The target is exosome complex component Rrp4 from Thermofilum pendens.

Target sequence: MRGGAVTIHVKDRQIVAPGEFVGEQGRFRVEGQVFRVGRKYYSKVLGVVTVDEENRVVKVIPLKGKYFPVEGHIVVGKVVDIGFTSWEVDINSPYVAVLPVSEVTSRPVTISRNELSRILDVGDLILAKIVSFDLSKDPVLTIKESRLGKIPRGTLVEIPPQKVPRVIGRRGSMVSMIEDLLGVKLIVGQNGRIVVVGDDPQRVEIAVLAVRKIEAEAHTTGLTDRIKQFIEERLRS

Starting minibinder: SKEDQKKLRELVKRAKELAKANKKKFGSRRENGLMALSGPYIKMAIKMLEAYVKELEAELAAQ

Here is the predicted structure of the unmutated complex.
Amino acid sequence: MRGGAVTIHVKDRQIVAPGEFVGEQGRFRVEGQVFRVGRKYYSKVLGVVTVDEENRVVKVIPLKGKYFPVEGHIVVGKVVDIGFTSWEVDINSPYVAVLPVSEVTSRPVTISRNELSRILDVGDLILAKIVSFDLSKDPVLTIKESRLGKIPRGTLVEIPPQKVPRVIGRRGSMVSMIEDLLGVKLIVGQNGRIVVVGDDPQRVEIAVLAVRKIEAEAHTTGLTDRIKQFIEERLRS
Amino acid sequence: SKEDQKKLRELVKRAKELAKANKKKFGSRRENGLMALSGPYIKMAIKMLEAYVKELEAELAAQ
């Protein structure tokens, strides 16, 4: 038996819990949602293992459509609680994010739950950026940048975060096409939340159906043309 | 905390039982073999596992 035996403790398509031992650094590279202590790798998340024997790579990816926070991501959040100096925001993740008052306004604000609720109340949707996140603390959001902030009334659609790039398309081509054909606005969060904003309920419904079709067919070719045809057919109805 | 660690271990046991009943490959870990998780990370792990247990229970009920 040659040295350098495989030290992987997991099999392909195995589900791993957060903190579960995945393997030691050796002949296989360990990638994805893992953290390292010495030469040992552990899962950060409830995830699924993929083993690429040919390239000798073990990868841990999140087990389904739940979002794992990434600094710099733009997300759609829902306010779930109001503190004295911050809001707690659900970002479609096991982590609840924090939006400090300092990341909402530069103006002096009386620190109270009543004053904060006048700015953002429980149930409000926001487009926000993750400005910091690590394993030791909750994600921190900001809305102080242009185009961020409270989202107008619209229809929320949730898809797996991994499929968001197909909804956007290369250089935004897919999302722009949907917006142009239907006269709606799509506010896209990298956390898998998309808000459809529009005046015409039929056109909003068609946009929702288009997003669902992208979700269902994300791994196929020719998708852009099929989505265009799908929308045009429904507009003729 | 000690309470969070106990809760995490119980959730892992529960998830393992439910995953087996749903014919899913869930890691064969001993509770004492888990990497000690720090405060916010352990709370995140608990939330993930609570959601997963609910999903597994729903899947079994649908059988």
């Amino acid at each position: 038996m040659r040295g350098g035996a495989v030290t992987i403790h997991v099999k392909d398509r195995q589900i791993v819990a957060p903190g579960e031992f995945v393997g030691e650094q050796g002949r296989f590279r360990v990638e994805g949602q893992v953290f390292r202590v010495g030469r040992k790798y552990y899962s950060k998340v409830l995830g699924v293992v993929t083993v690429d024997e040919e390239n000798r790579v073990v990868k841990v990816i999140p087990l389904k459509g739940k979002y794992f926070p990434v600094e710099g991501h733009i997300v759609v959040g829902k306010v779930v609680d109001i503190g004295f100096t911050s809001w707690e925001v659900d970002i479609n993740s096991p982590y609840v994010a924090v939006l400090p008052v300092s990341e909402v306004t530069s103006r002096p604000v009386t620190i109270s739950r009543n004053e904060l609720s006048r700015i953002l109340d429980v149930g409000d949707l926001i487009l926000a950026k993750i400005v910091s996140f690590d394993l030791s603390k909750d994600p921190v959001l900001t809305i102080k940048e242009s185009r961020l902030g409270k989202i107008p009334r619209g229809t929320l659609v949730e898809i797996p975060p991994q499929k968001v790039p197909r909804v956007i398309g290369r250089r935004g081509s897919m999302v722009s096409m949907i917006e142009d054909l239907l006269g709606v606005k799509l506010i896209v969060g990298q956390n898998g939340r998309i808000v459809v904003v529009g005046d015409d309920p039929q056109r909003v419904e068609i946009a929702v159906l288009a997003v669902r079709k992208i979700e269902a067919e994300a791994h196929t070719t020719g998708l852009t043309d099929r989505i265009k045809q799908f929308i045009e057919e429904r507009l003729r109805s | 905390s000690k309470e969070d660690q106990k809760k995490l271990r119980e959730l892992v046991k529960r998830a393992k039982e439910l995953a087996k009943a749903n014919k899913k490959k869930f890691g064969s870990r001993r509770e004492n073999g888990l990497m000690a998780l720090s405060g916010p990370y352990i709370k995140m792990a608990i939330k993930m596992l609570e959601a997963y247990v609910k999903e597994l229970e729903a899947e079994l009920a649908a059988q």

All structures and binding effects here are computed, not measured, and may be mistaken.

Round 1 tries M35K in the binder's loop, and predicted affinity is lower. The swap puts a positive charge in place of a flexible hydrophobic side chain. Neither version settles reliably on the target, so no contacts explain the drop. The starting design remains the parent, the running best on which new swaps are made.

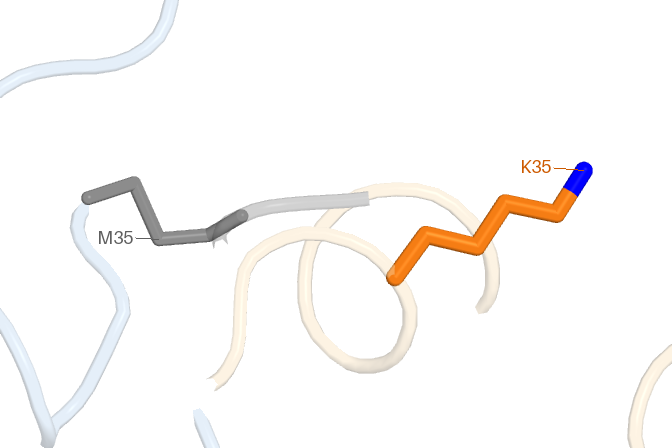
M35K, with the old side chain gray and the new one orange; target residues, blue in close-ups, are too distant to be drawn here. In every panel, a dashed line is a polar contact in that particular model; the discussion ignores those that don't recur across predictions.

Round 2 makes F26V+R29K+E55N, and the modelled interface deteriorates. The loop gives up an aromatic ring and trades one basic residue for another, while helix 2 loses a negative charge. There is still no dependable pose from which to read a cause, and the parent stays.

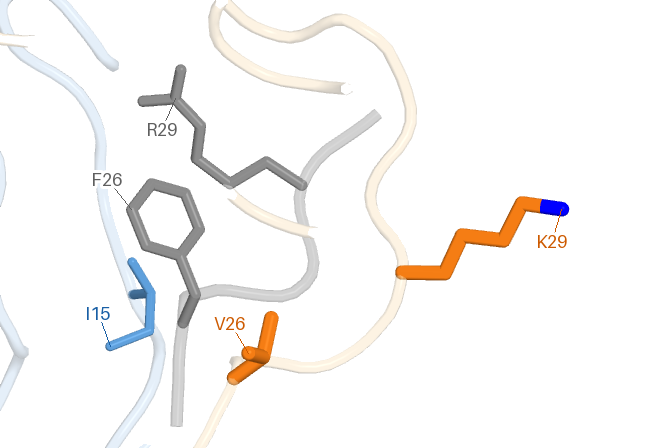
F26V and R29K, shown with target I15.

In round 3, G27A+R29F+M44D gives lower predicted affinity. The loop becomes more hydrophobic, and helix 2 takes an acid in place of a methionine. With the binder's placement uncertain before and after, the loss has no structural explanation. The swaps are dropped.

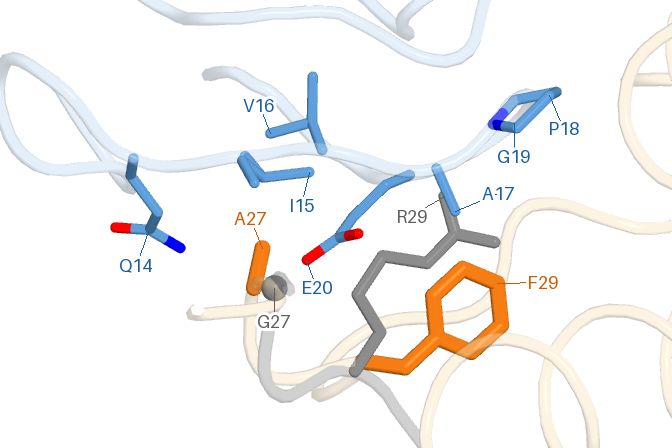
G27A and R29F beside the target stretch from Q14 to E20.

Round 4 combines R29F+P40L+M48E and leaves predicted affinity about the same. Hydrophobic side chains at loop position 29 and helix 2 position 40, along with an acid farther down that helix, still yield no well-defined complex. The starting design continues as parent.

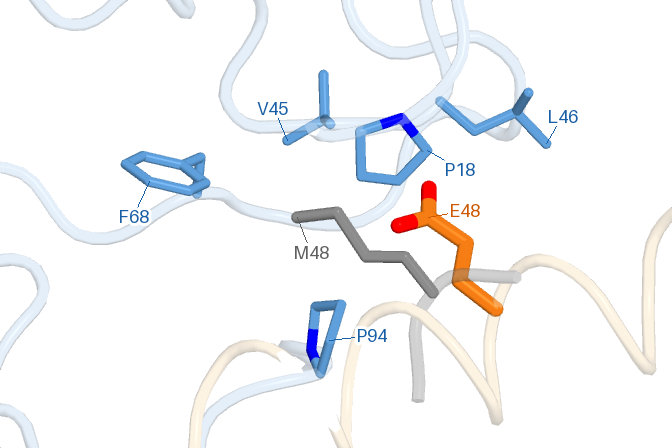
M48E with target P18, V45, L46, F68 and P94.

Round 5 puts Y41W+M44F+M48Q into helix 2, and the modelled interface improves greatly. The binder now has a well-defined pose. Its W41 lies against target K44, V45 and L135, and its F44 against target V45, F68 and Y95. Binder Q48 touches target L46 and hydrogen bonds to that residue's backbone.

Spaced three and four apart, these positions share one face of the helix. The rings plausibly bury a largely hydrophobic patch while the amide fixes the helix's position along it, though this round cannot divide the credit. All three swaps pass into the new parent.

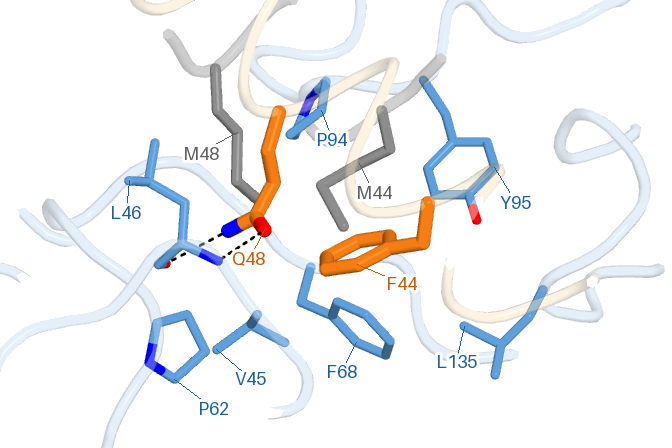
M48Q and M44F among target V45, L46, F68, P94 and Y95.

With R29K+N32L+F44E+Q48E in round 6, predicted affinity is far lower, and the pose becomes uncertain. In the parent, loop residue R29 hydrogen bonds to target H9, and the backbone of binder N32 pairs with that of target G19. Either could be disturbed, but F44E is a natural suspect, since it sends a charge toward target V45, F68 and Y95. The parent is kept.

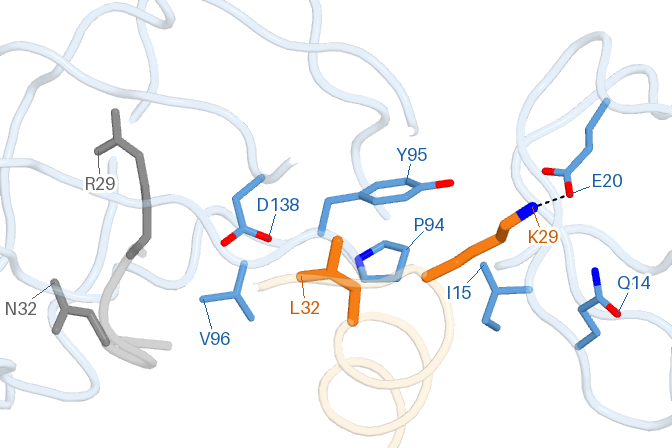
R29K and N32L, with target Q14, I15, E20, Y95 and D138 in view.

Round 7 tests R29Q+L34M+F44D+Q48E, and the modelled interface deteriorates sharply. No reliable placement remains. The loop swaps alter residues that met target H9 and G19 through F21, while helix 2 again takes two acids. Carboxylates are costly to strip of water, which may matter on this face, although no swap is isolated. None is retained.

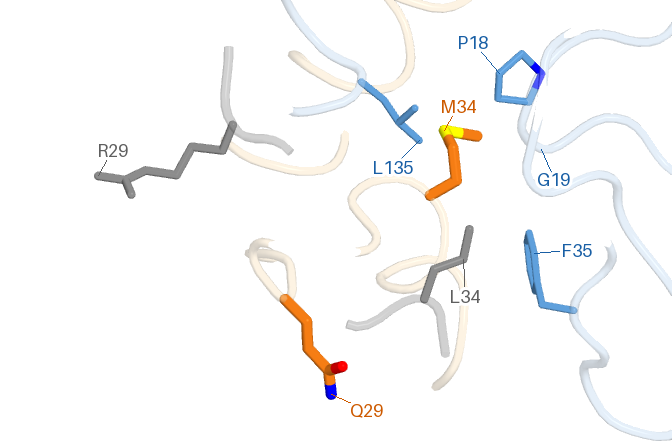
L34M and R29Q with target P18, G19, F35 and L135.

Round 8 brings G27N+P40W+K47M+E55R, and predicted affinity is lower. In the parent, G27 makes a backbone hydrogen bond with target I15, P40 rests on target L135, and K47 and E55 form salt bridges with target D138 and K64, respectively. The variant sits differently, with W40 against target Q162 and R55 paired with target E71. The new contacts apparently do not repay the loss of the old, and the parent stands.

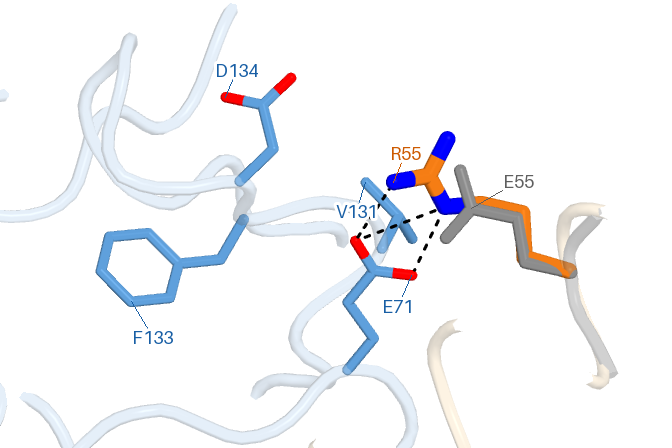
E55R with target E71, V131, F133 and D134.

In round 10's predecessor, round 9, the swaps are R29Q+A36Y+P40F+F44D, and predicted affinity is much lower. The binder no longer docks in a definite way. Its A36 only grazed target F35 and V37, and its P40 lay against target L135, so large rings may not fit at these positions. F44D also removes the ring that met target V45, F68 and Y95. The causes cannot be separated, and the set is discarded.

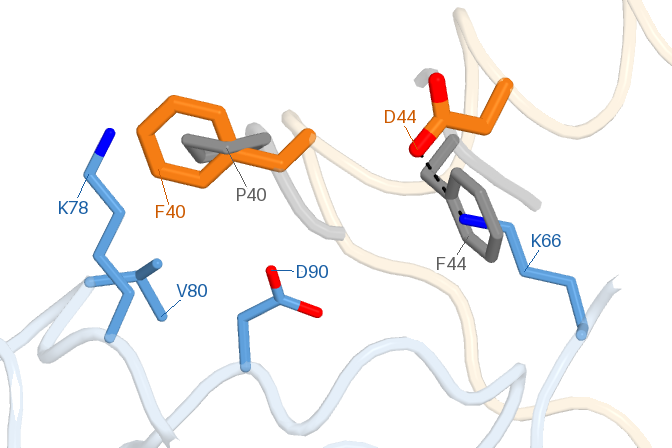
F44D and P40F, shown with target K66, K78, V80 and D90.

Round 10 makes D4L+R30K+N32S+E55D, and the modelled interface improves. Little changes at the swapped sites. Position 4 in helix 1 has no lasting target contact, and K30 brushes target G19, E20 and F21 as the arginine did. Binder S32 keeps the backbone bond to target G19, and the shorter D55 keeps the salt bridge to target K64.

Elsewhere, binder W41 gains target Q33 and loses L135, while binder Y52 gains target K64. A subtle reseating may account for the gain, but no single swap can claim it. This variant becomes the parent.

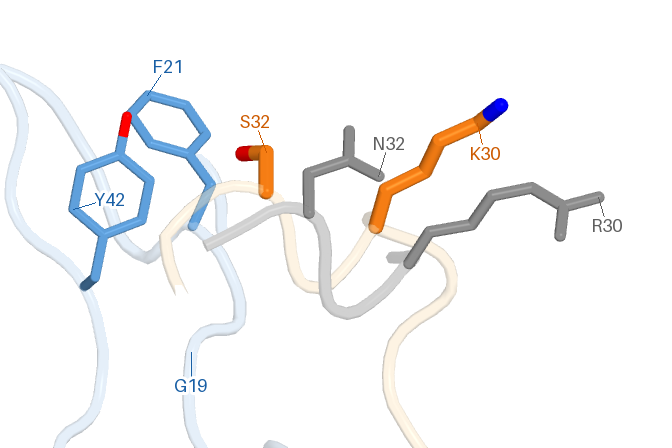
N32S and R30K near target G19, F21 and Y42.

For S38Q+W41P+F44E+Q48E in round 11, predicted affinity is far lower. The pose shifts, and binder positions 41 and 44 lose all steady contact with the target; position 38 has none either way. Binder E48 still bonds to the backbone of target L46 but loses the glutamine's packing. Removing both rings probably empties the hydrophobic center of the interface, and proline may also distort the helix. The parent is unchanged.

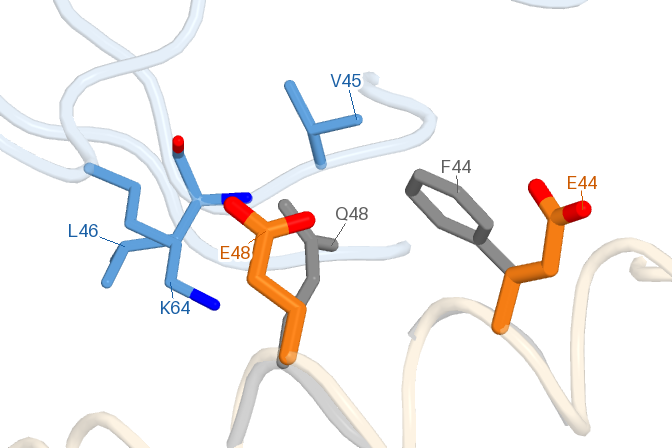
Q48E and F44E with target V45, L46 and K64.

Round 12 applies L4D alone, restoring the starting residue, and predicted affinity is higher. Neither side chain makes steady contact with the target, and the only addition is distant, where binder A51 meets target K64. The contacts therefore explain little. Aspartate may simply suit an exposed site near a helix's N-terminus better than leucine does. The result suggests that round 10 gained from its other swaps, and the new parent carries them along with D4.

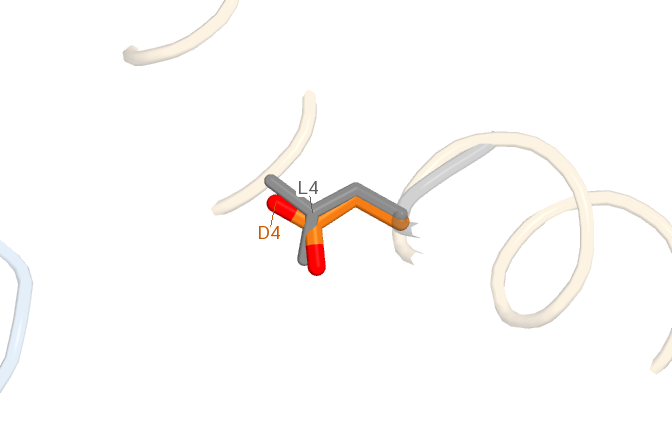
L4D, with no target residue near enough to be drawn.

Round 13 changes a single loop residue, K30F, and the modelled interface deteriorates severely. The pose is no longer dependable, although K30 only skimmed target G19, E20 and F21. Such light contact does not account for the size of the loss. Since arginine and lysine both support docking, the loop may need a flexible, water-friendly residue here, perhaps with a positive charge near target E20. K30 stays.

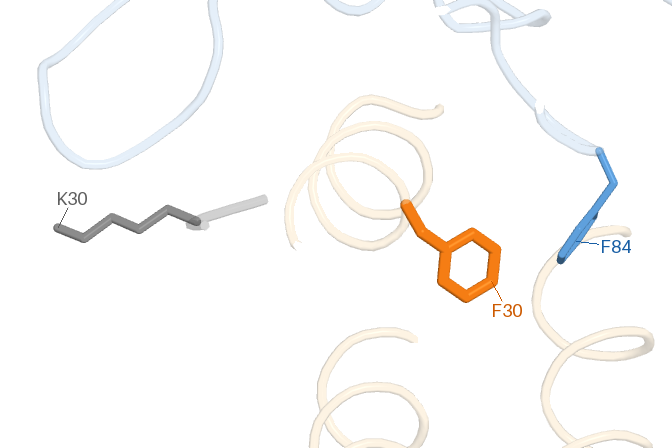
K30F shown with target F84.

In round 14, K25L+P40Y+Q48Y+A51I gives much lower predicted affinity and an uncertain pose. The parent's K25 bonds to target I15 through its backbone, which leucine could in principle also do. The other swaps add bulk where P40 meets target F68 and L135, Q48 bonds to the backbone of target L46 and L63, and A51 touches target K64. Crowding and loss of the amide are both plausible causes. The parent is retained.

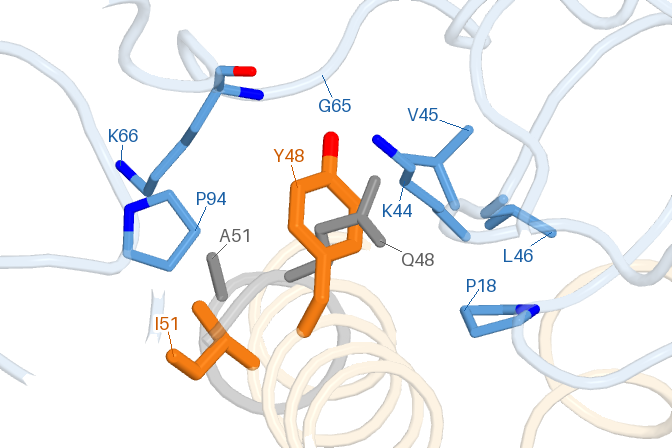
Q48Y and A51I among target P18, V45, L46, G65 and P94.

Round 15 tries L37Q+W41S+Q48E, and the modelled interface deteriorates greatly. In the parent, L37 covers target F35 and K44, and W41 covers target Q33, K44, V45 and F68. With both made polar, the binder moves to another surface, where Q37 hydrogen bonds to target T85 and S102, and E48 pairs with target R113. These polar contacts seem a poor exchange for the lost packing, and the swaps are dropped.

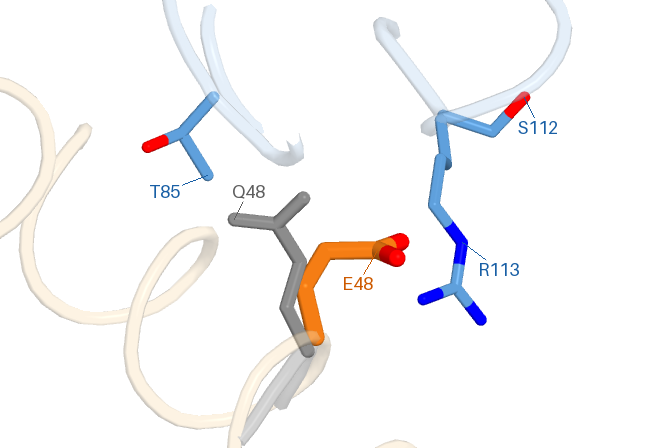
Q48E with target T85, S112 and R113.

Round 16 introduces R29F+G33L+P40S+W41S; predicted affinity is far lower, and the binder has no clear seat. Serines cannot fill the space that P40 and W41 occupied around target F68. In the loop, R29 had bonded to the backbone of target H9 and G33 to that of target G19, possibly in a conformation that leucine resists. Any of these could contribute, and the parent stays.

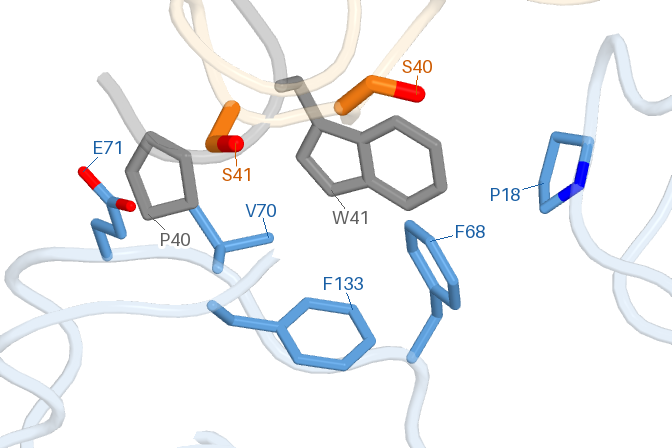
W41S and P40S with target P18, F68, V70, E71 and F133.

Round 17 adds only a hydroxyl, through F44Y, and predicted affinity is lower. The tyrosine keeps contact with target V45, F68, P94 and Y95 and gains a hydrogen bond to the backbone of target G65, but it loses target Y67. Nearby, binder Q48 moves a backbone bond from target L63 to K64, and binder K43 and A51 leave target L135 and K64. The new bond may not pay for burying the hydroxyl and nudging the helix. F44 is kept.

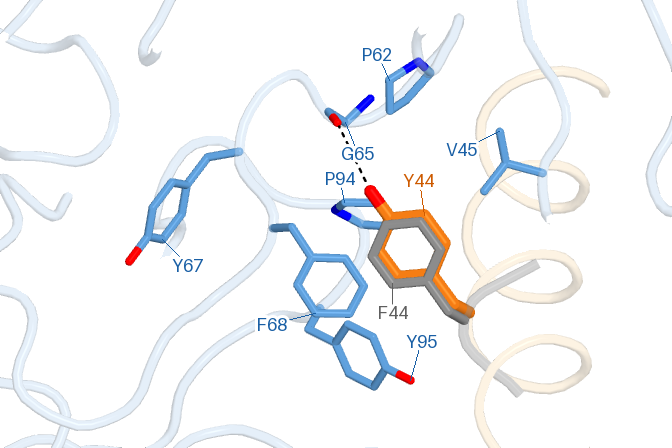
F44Y surrounded by target V45, G65, Y67, F68, P94 and Y95.

With W41L alone in round 18, the modelled interface deteriorates steeply. Leucine touches target K44 and L135 but does not reach Q33, V45 or F68 as the tryptophan did. The loop's contacts also rearrange, and binder S32 loses its backbone bond to target G19. Hydrophobic character alone appears insufficient at a site that the broad indole can span. The parent keeps W41.

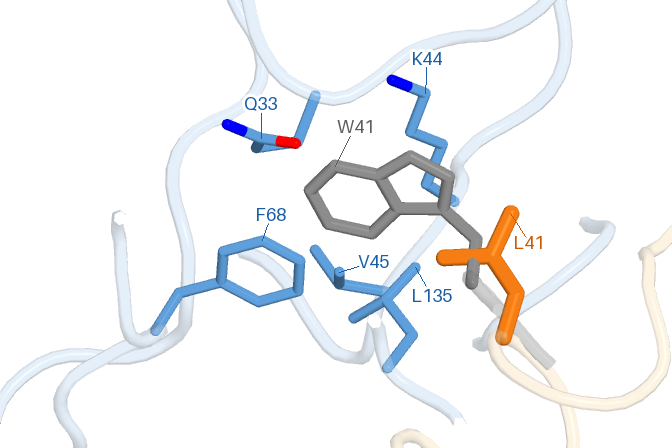
W41L with target Q33, K44, V45, F68 and L135.

Round 19 combines R29K+K30F+F44E+Y52F, and predicted affinity is much lower, with no trustworthy pose. K30F had this effect by itself, and F44E additionally aims an acid at the aromatic patch of target Y67, F68 and Y95. Little can therefore be learned about the milder swaps at R29, beside target H9 and E20, or Y52, against target L46 and K64. The parent is kept.

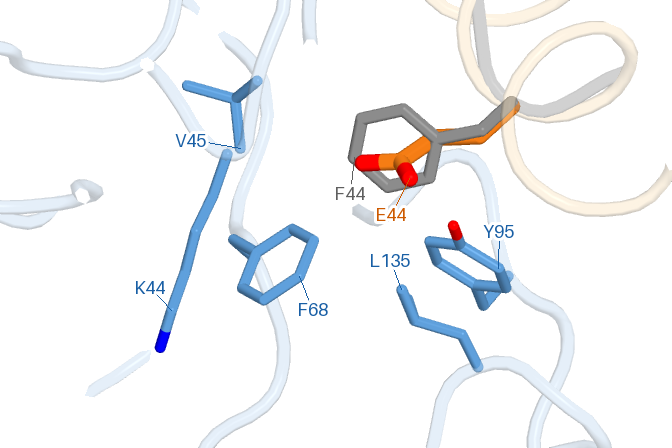
F44E with target K44, V45, F68, Y95 and L135.

The best design overall comes from round 12 and differs from the start by R30K+N32S+Y41W+M44F+M48Q+E55D. Its modelled pose is well defined, and its predicted affinity is far higher than the starting design's.

Final sequence: SKEDQKKLRELVKRAKELAKANKKKFGSRKESGLMALSGPWIKFAIKQLEAYVKDLEAELAAQ

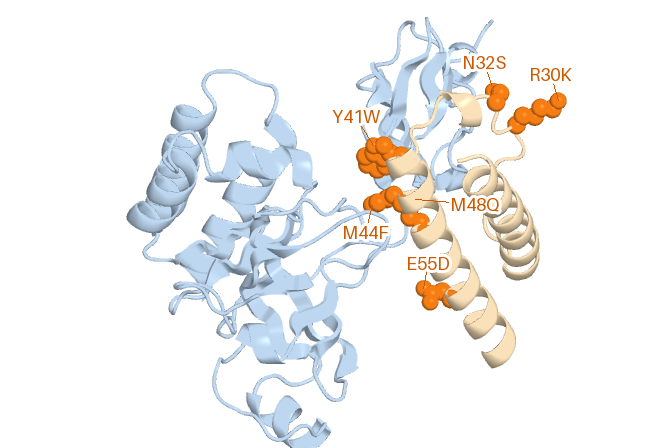
The whole final complex, with the target pale blue, the binder pale orange and the side chains that differ from the start as orange spheres.

The predictions favor a binder that presents one helix face to the target surface around V45, L46, F68 and Y95. At binder position 41 they favor tryptophan, reaching across target Q33, K44, V45 and F68. At 44 they favor phenylalanine, an entirely nonpolar ring among target V45, Y67, F68, P94 and Y95. Single swaps support both preferences. Glutamine at 48 supplies hydrogen bonds to the target backbone at L46 and L63, though it is never tested alone. Around this center, compact P40 and A51 fit against the target, while binder K47 and D55 complement target D138 and K64.

The binder's loop provides a second modelled grip, largely through backbone hydrogen bonds from K25 and G27 to target I15 and from S32 and G33 to target G19. Its F26 and L37 add hydrophobic packing, and a basic residue at 30 is favored over phenylalanine despite its faint contact.

The predictions argue against shrinking binder position 41 or adding a hydroxyl at 44. On the weaker evidence of combined swaps, they also disfavor acids at 44 and 48, large rings at 40 and replacement of the loop glycines. Where a variant trades central aromatic packing for new hydrogen bonds or salt bridges, its predicted affinity is lower.